Minibinder design against a Spirochaetota 2'-5' RNA ligase

The target is a 2'-5' RNA ligase from Spirochaetota, possibly one domain of the full protein. Its site spans strands, helices and loops, with exposed hydrophobic side chains bordered by charged ones.

Target sequence: MEFSISIQPDEDLKKQIDSLRYHYDRKLLRENAPYIKVYGPVESFINLKKISVLVTDYFKQKKRFRIHTDMIGFLDSEKTIFLNITAPLKIREIYEDLKKIINLPEPPFFFPHIEIAKNHSLEELETIYEELKENEIHYNSFCENIAIHFKEGHFWEEYASFVL

Starting binder, 79 residues: MEEEKEKFKKLKDELIEKIEDPKKKEQIEKIYEELKNRFELKGLKRAIRLLVNIVQALGAIPFDEKNEGFFKRIQERLK

In silico complex, binder last:
Amino acid sequence: MEFSISIQPDEDLKKQIDSLRYHYDRKLLRENAPYIKVYGPVESFINLKKISVLVTDYFKQKKRFRIHTDMIGFLDSEKTIFLNITAPLKIREIYEDLKKIINLPEPPFFFPHIEIAKNHSLEELETIYEELKENEIHYNSFCENIAIHFKEGHFWEEYASFVL
Amino acid sequence: MEEEKEKFKKLKDELIEKIEDPKKKEQIEKIYEELKNRFELKGLKRAIRLLVNIVQALGAIPFDEKNEGFFKRIQERLK
Repeated sequence: MEFSISIQPDEDLKKQIDSLRYHYDRKLLRENAPYIKVYGPVESFINLKKISVLVTDYFKQKKRFRIHTDMIGFLDSEKTIFLNITAPLKIREIYEDLKKIINLPEPPFFFPHIEIAKNHSLEELETIYEELKENEIHYNSFCENIAIHFKEGHFWEEYASFVL
Repeated sequence: MEEEKEKFKKLKDELIEKIEDPKKKEQIEKIYEELKNRFELKGLKRAIRLLVNIVQALGAIPFDEKNEGFFKRIQERLK
């Protein structure tokens, strides 16, 4: 079973992302909140209930924090247009701590970002990126909600969530 | 144009030199090639910012006191 651990940006940033998704990827808008993954996605050999306890205990000792965004990025290999999160040190710290606590095989590629558009051909994504590439979206978002999701078919469903 | 591409290559080489994990070196090389191939003059700063951010996000260069100055210098060069 595939799962991930994510944070939610605050409502102001969420509204900004939802507006972009409305114009560029309505499927993504309908199917996902604008989560920022901090661990995974990864195949679990461990019961999600046990993972949820470990994650909850870890975050009980953590305070709410802020993230900063800046530019629209695009990576062909990921087939994704995204909003970049600058200075990802806090998220990297969380990721490294969770890796030690959960002790599952390391994800192949991890960087924190917020997806804007992905349900398109590469050619279509290039056209969208050309429209967006000069946009800078400088938000200082307050992050206080942690969620655990698991994959069921195409969808990521919430298993548990809690507030920092 | 060639001067700006040389600056991007030099930055990538600086980053690669500080990376110890060969798998992460390979990942960064691949991402650099992708960004280089998409590069236009106006996009170079974005490409560099994105590459630096991904290096940090991968933990390819440890975020400790000896590397803190390196990242600060790079951020200043990107302003």

All structures and binding outcomes here are computational estimates, and none has been measured. Each trial is compared with the parent, the best design so far.

1. E34G/R46Y/F63M. Binder Glu34 hydrogen-bonds to target Asp76 and Ser77, Arg46 meets target Met71 and Glu134, and Phe63 touches target Leu89. The variant is a much poorer predicted binder, with no reliable pose. Glycine cannot keep Glu34's side-chain bond and may loosen helix 2.

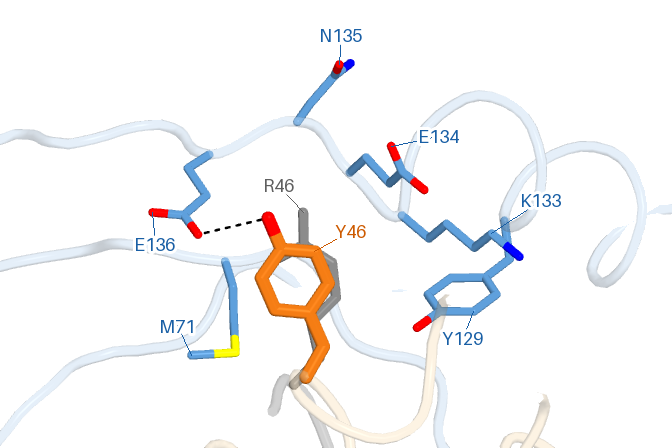
R46Y near Met71 and Glu134, with the old side chain gray, the new one orange and target residues blue. Throughout, dashed lines are the polar contacts of just the one model drawn; the text goes by what most predictions agree on, which may be fewer bonds.

2. E34H/E40W/G59D. Besides Glu34, this replaces Glu40, salt-bridged to target Lys133, and Gly59, which grazes target Arg92. The combination is computed to be strongly unfavorable. Its placement is uncertain, but tryptophan cannot sustain the salt bridge.

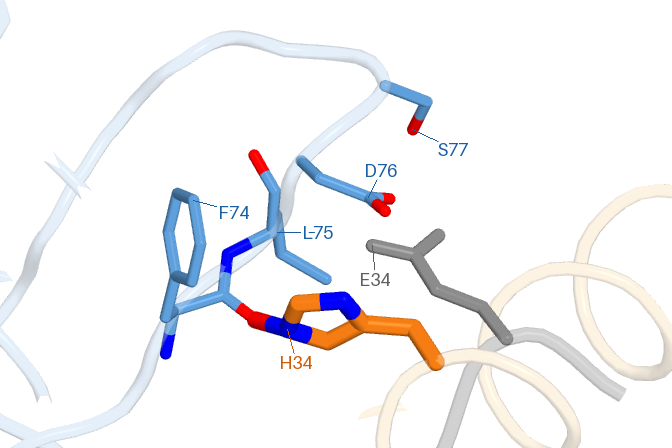
E34H beside target Leu75, Asp76 and Ser77.

3. E40K/L50N/L58E. Glu40 pairs with target Lys133, Leu50 rests against target Phe82 and Asn84, and Leu58 against target Phe109. A far weaker binder is expected, and no dependable complex emerges. Lysine may repel Lys133, while the polar replacements probably suit aromatic neighbors poorly.

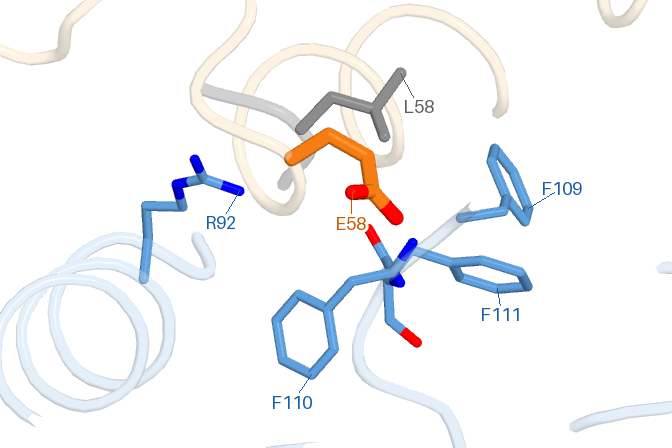
L58E, laid onto the parent's pose, near target Arg92 and Phe109.

4. L50I/N53V/A57I. In helix 3, Leu50 contacts target Phe82, Asn53 hydrogen-bonds to target Asn84 and Ile85, and Ala57 nestles against target Pro88, Phe111 and Pro112. Predicted binding is much poorer, leaving the pose unresolved. Valine forfeits side-chain hydrogen bonding, and three β-branched residues may strain the helix.

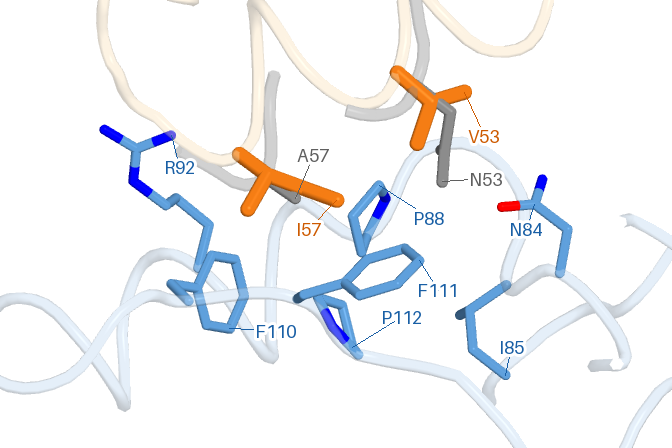
A57I and N53V near target Asn84, Pro88 and Phe111.

5. R38M/R46Y/I54V. Arg38 lies against target Phe74 and Tyr129 and salt-bridges target Asp76. Arg46 pairs with target Glu134, and Ile54 touches target Phe111. The set is computed to be highly unfavorable, without a credible pose. Removing two positive charges facing acidic residues is a plausible cause.

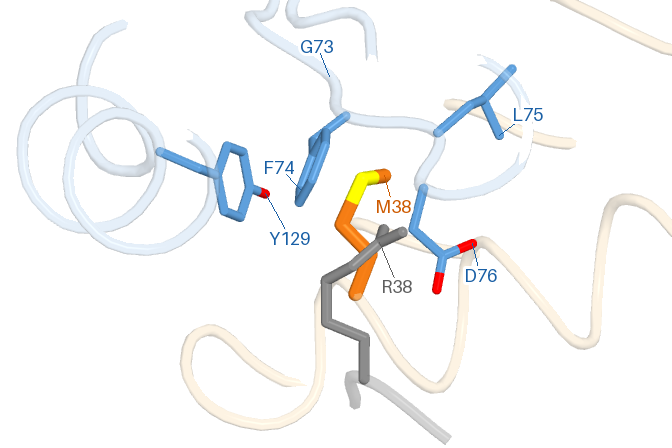
R38M near target Phe74, Asp76 and Tyr129.

6. E34T/N53W/F63V. Glu34 and Asn53 hydrogen-bond to target Ser77 and Asn84 respectively, and Phe63 meets target Leu89. This variant is expected to be a much weaker binder and finds no settled position. Threonine may be too short and tryptophan too large to keep those bonds.

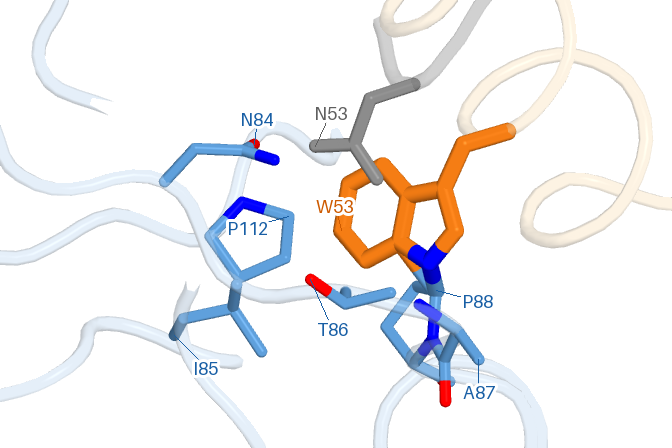
N53W near target Asn84, Ile85 and Pro88.

7. L50I/G59R/F63E. These binder positions border target Phe82, Arg92 and Leu89, respectively. The result is a far poorer predicted binder whose pose is unreliable. Arginine might repel Arg92, and isoleucine might fit differently from leucine, though neither is tested alone.

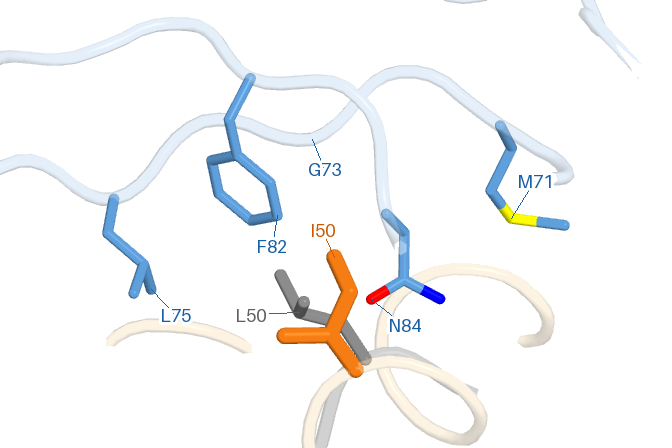
L50I near target Met71, Phe82 and Asn84.

8. K24A/R46Y/A57I. Lys24 sits near the like-charged target Arg92, Arg46 lies along target Met71, and Ala57 faces target Pro88 and Pro112. Together the replacements are computed to be very unfavorable. No trustworthy structure results; crowding at 57 could outweigh any relief of repulsion.

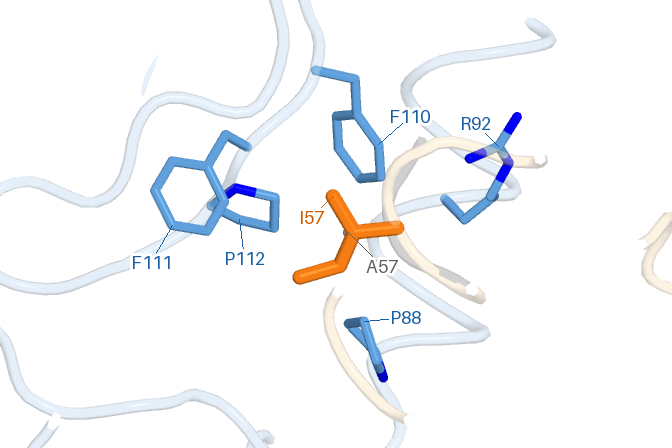
A57I among target Pro88, Phe111 and Pro112.

9. E40W/L50R/L58I. Glu40 bridges to target Lys133, while Leu50 and Leu58 cover target Phe82 and Phe109. Binding is expected to be far weaker, with no convincing pose. Pushing a charged arginine against Phe82 is probably costly, as is losing the salt bridge.

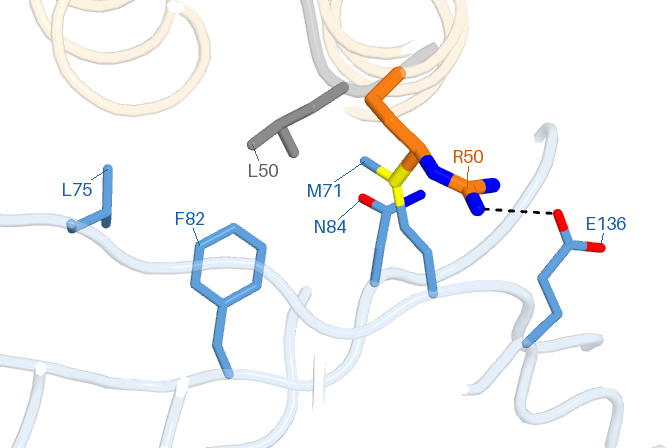
L50R near target Leu75, Phe82 and Asn84.

10. I31V/F39Q/L58A. Ile31 and Leu58 both touch target Phe109, and Leu58's backbone hydrogen-bonds to target Arg92. Phe39 has no lasting partner. The variant is a better predicted binder and becomes the parent. Val31 and Ala58 keep those contacts, while Gln39 stays free. Binder Ile28, Leu35 and Lys36 now reach target Phe109, Leu75 and Phe74, respectively, although Glu34 leaves Asp76. Smaller side chains may let the helices settle closer.

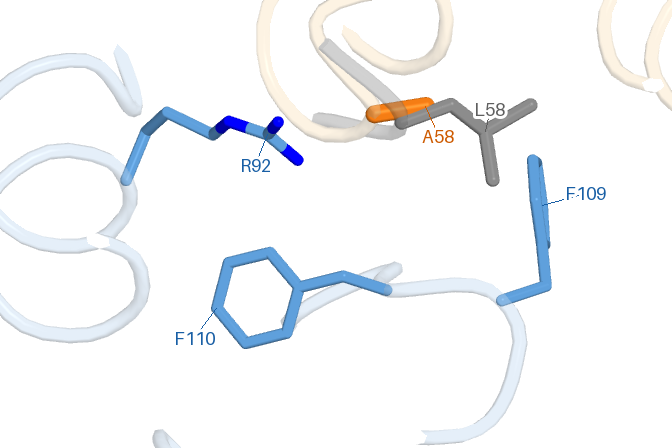
L58A beside target Arg92, Phe109 and Phe110.

11. Q27K/A57G/F63Q. Gln27 touches target Phe109, Ala57 target Pro88 and Pro112, and Phe63 target Leu89. This design is expected to be a much stronger binder, and all three replacements carry forward. Lys27 keeps Phe109 and adds a salt bridge to target Glu78 and a hydrogen bond to target Ser77. Gly57 gives up the prolines but retains its backbone bond to target Arg92, and Gln63 still meets Leu89. Binder Glu34 returns to Asp76, while Val31 and Lys36 lose contacts. The new charge pair and reduced bulk may both help.

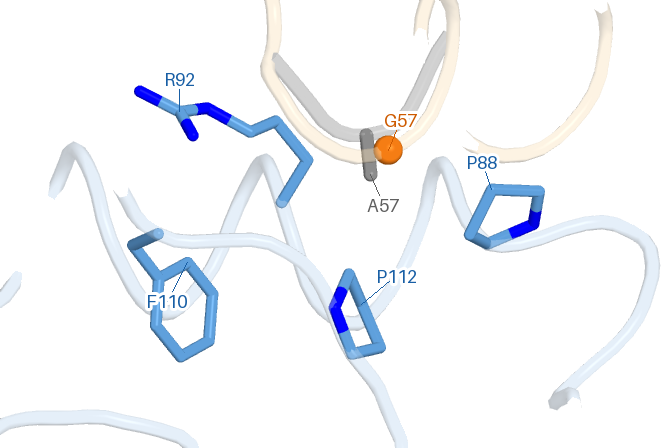
A57G near target Pro88, Arg92 and Pro112.

12. K30M/R38I/R49W. Lys30 touches target Ser77, Arg38 bonds to target Asp76 and the Phe74 backbone, and Arg49 lies against target Met71. The changes are computed to be unfavorable. Met30 keeps Ser77, and Trp49 keeps Met71 while adding a hydrogen bond to target Asp70. Ile38 still touches target Phe74 and Tyr129 but loses its polar bonds, suggesting that hydrophobic contact is insufficient here. Binder Leu50 also slips off Phe82.

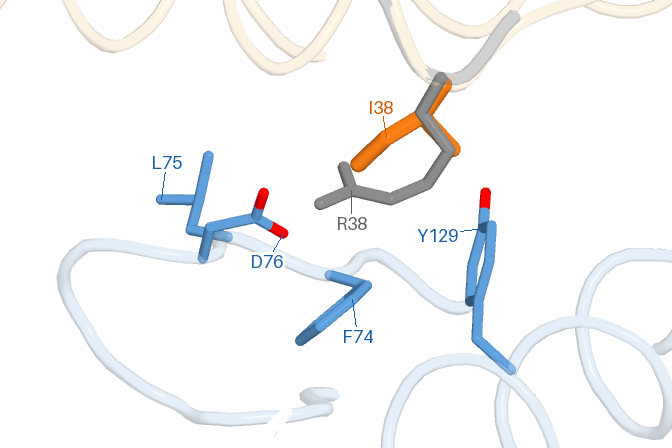
R38I near target Phe74, Asp76 and Tyr129.

13. K30A/R38W/A58W. Lys30 meets target Ser77, Arg38 bridges to target Asp76, and Ala58's backbone bonds to target Arg92. Here the variant is a poorer predicted binder. Ala30 loses contact and Trp38 only brushes target Phe74. Trp58 reaches target Phe109 and Phe110 but loses the Arg92 bond. The large rings seem to displace useful polar interactions.

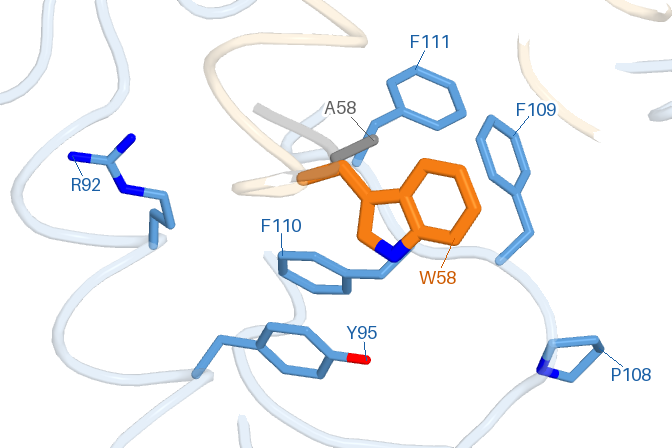
A58W near target Arg92, Phe109 and Phe110.

14. K24E/I28V/R46V. Lys24 is near target Arg92, Ile28 touches target Phe109, and Arg46 contacts target Met71 and the Lys133 backbone. A much weaker binder is expected, with no reliable placement. Although glutamate should complement Arg92, the valines may sacrifice contact and helix stability.

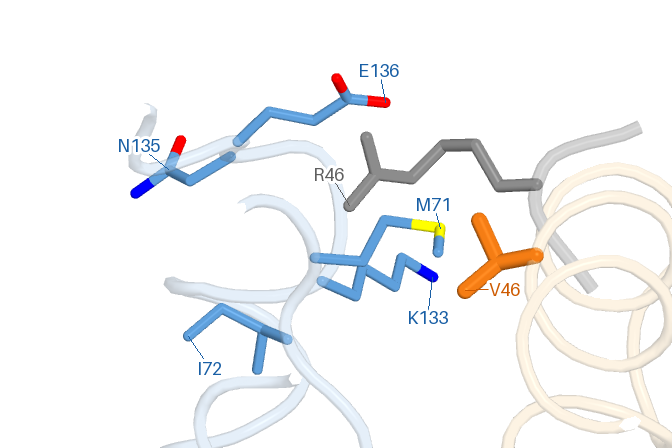
R46V near target Met71, Lys133 and Glu136.

15. L41E/R46N/N53S. Leu41 has no steady partner, Arg46 contacts target Met71 and Lys133, and Asn53 meets target Asn84, Ile85 and Pro88. The combination is computed to be favorable and becomes the parent. Glu41 stays free, and Asn46 keeps only Met71. Ser53 still bonds to Asn84, and now to the target's Thr86 backbone. Binder Arg38 gains a salt bridge to target Glu126, and Gln39 a hydrogen bond to target Tyr129, while the Lys27–Ser77 and Arg38–Phe74 hydrogen bonds lapse. Shorter polar side chains may allow better seating.

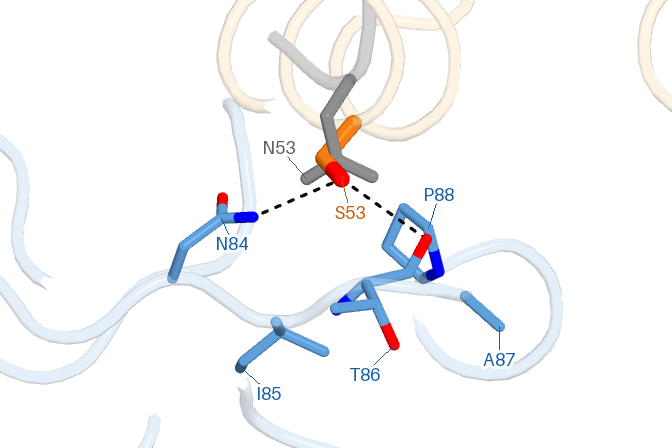
N53S beside target Asn84, Ile85 and Thr86.

16. I48L/K66E/E68K. None of these binder residues consistently touches the target. Predicted binding is essentially unchanged, and the parent stays. The new residues also lie outside the interface, which probably explains the tolerance.

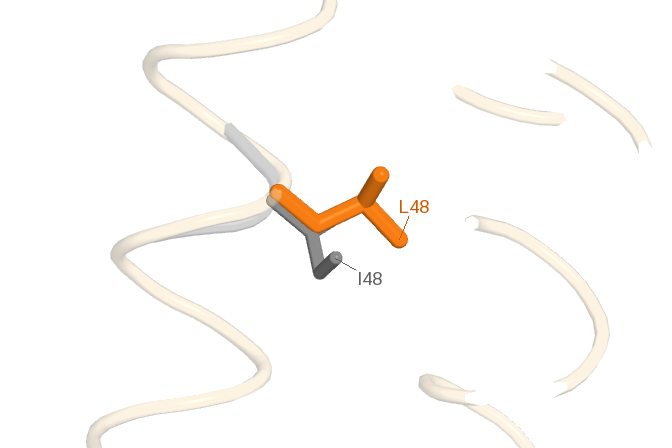
I48L, with no target residue close enough to draw.

17. K18R/R38K/F71Y. Binder Lys18 and Phe71 lack regular target contacts, while Arg38 salt-bridges target Asp76 and Glu126. The variant is computed to be about neutral and is not kept. Lys38 preserves both bridges and the contacts with target Phe74 and Tyr129, so another long cation appears adequate.

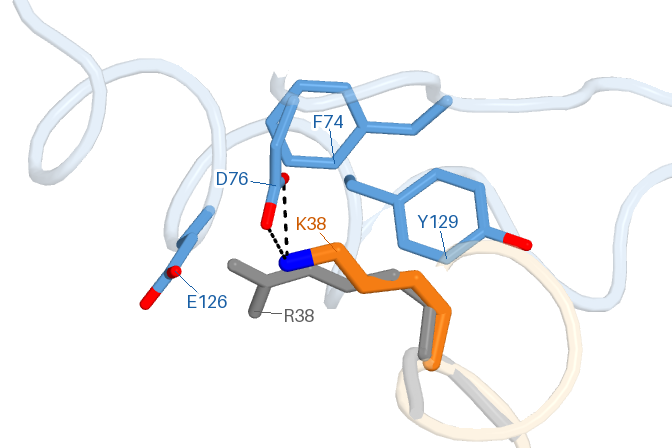
R38K among target Phe74, Asp76, Glu126 and Tyr129.

18. R38K/A60L/G69K. Arg38 holds the same salt bridges, and the binder's loop residues Ala60 and Gly69 have no steady partners. This is expected to be a weaker binder. Lys38 again keeps its bridges, Leu60 skims target Phe109, and Lys69 remains free, but binder Lys27 loses its bridge to target Glu78. Since R38K was tolerated in trial 17, the loop replacements are likelier causes.

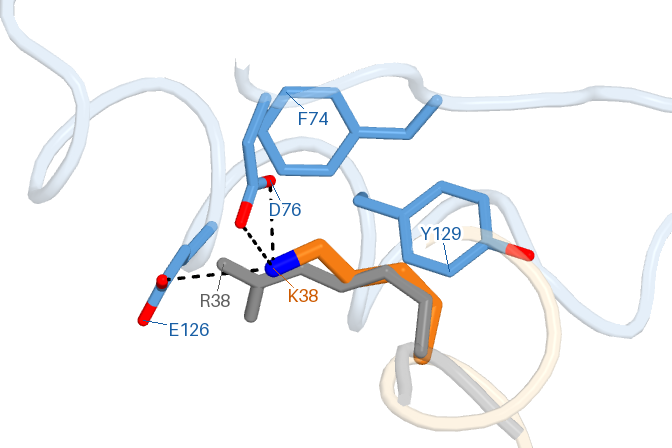
R38K near target Asp76, Glu126 and Tyr129.

The best design comes from trial 15 and is a far better predicted binder than the start, with a confidently modelled interface. It carries Q27K/I31V/F39Q/L41E/R46N/N53S/A57G/L58A/F63Q.

Final sequence: MEEEKEKFKKLKDELIEKIEDPKKKEKIEKVYEELKNRQEEKGLKNAIRLLVSIVQGAGAIPQDEKNEGFFKRIQERLK

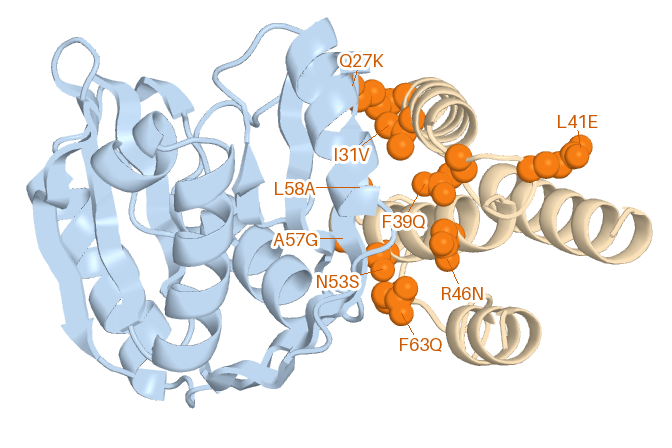
The final complex, with the target pale blue, the binder pale orange and changed side chains as orange spheres.

Because replacements came in groups, individual preferences are inferences. Along binder helix 2, the predictions favor lysine at 27 for target Glu78, glutamate at 34 for Ser77 and the Asp76 backbone, and arginine or lysine at 38 for Asp76 and Glu126. In the following loop, Gln39 and Glu40 suit target Tyr129 and Lys133. Hydrophobic contact comes from binder Ile28, Leu35, Leu50 and Ile54, against target Phe109, Leu75, Phe82 and Phe111, respectively.

On helix 3, they favor compact polar residues at 46 and 53, by target Met71 and Asn84, with Arg49 bridging target Asp70 and Glu136. Very small residues at 57 and 58 appear to suit the backbone bonds to target Arg92, and glutamine at 63 fits beside target Leu89. The predictions argue against losing the charge at 38, replacing Glu34, Glu40 or Leu50, and putting bulky or β-branched side chains at 46, 53, 57 or 58.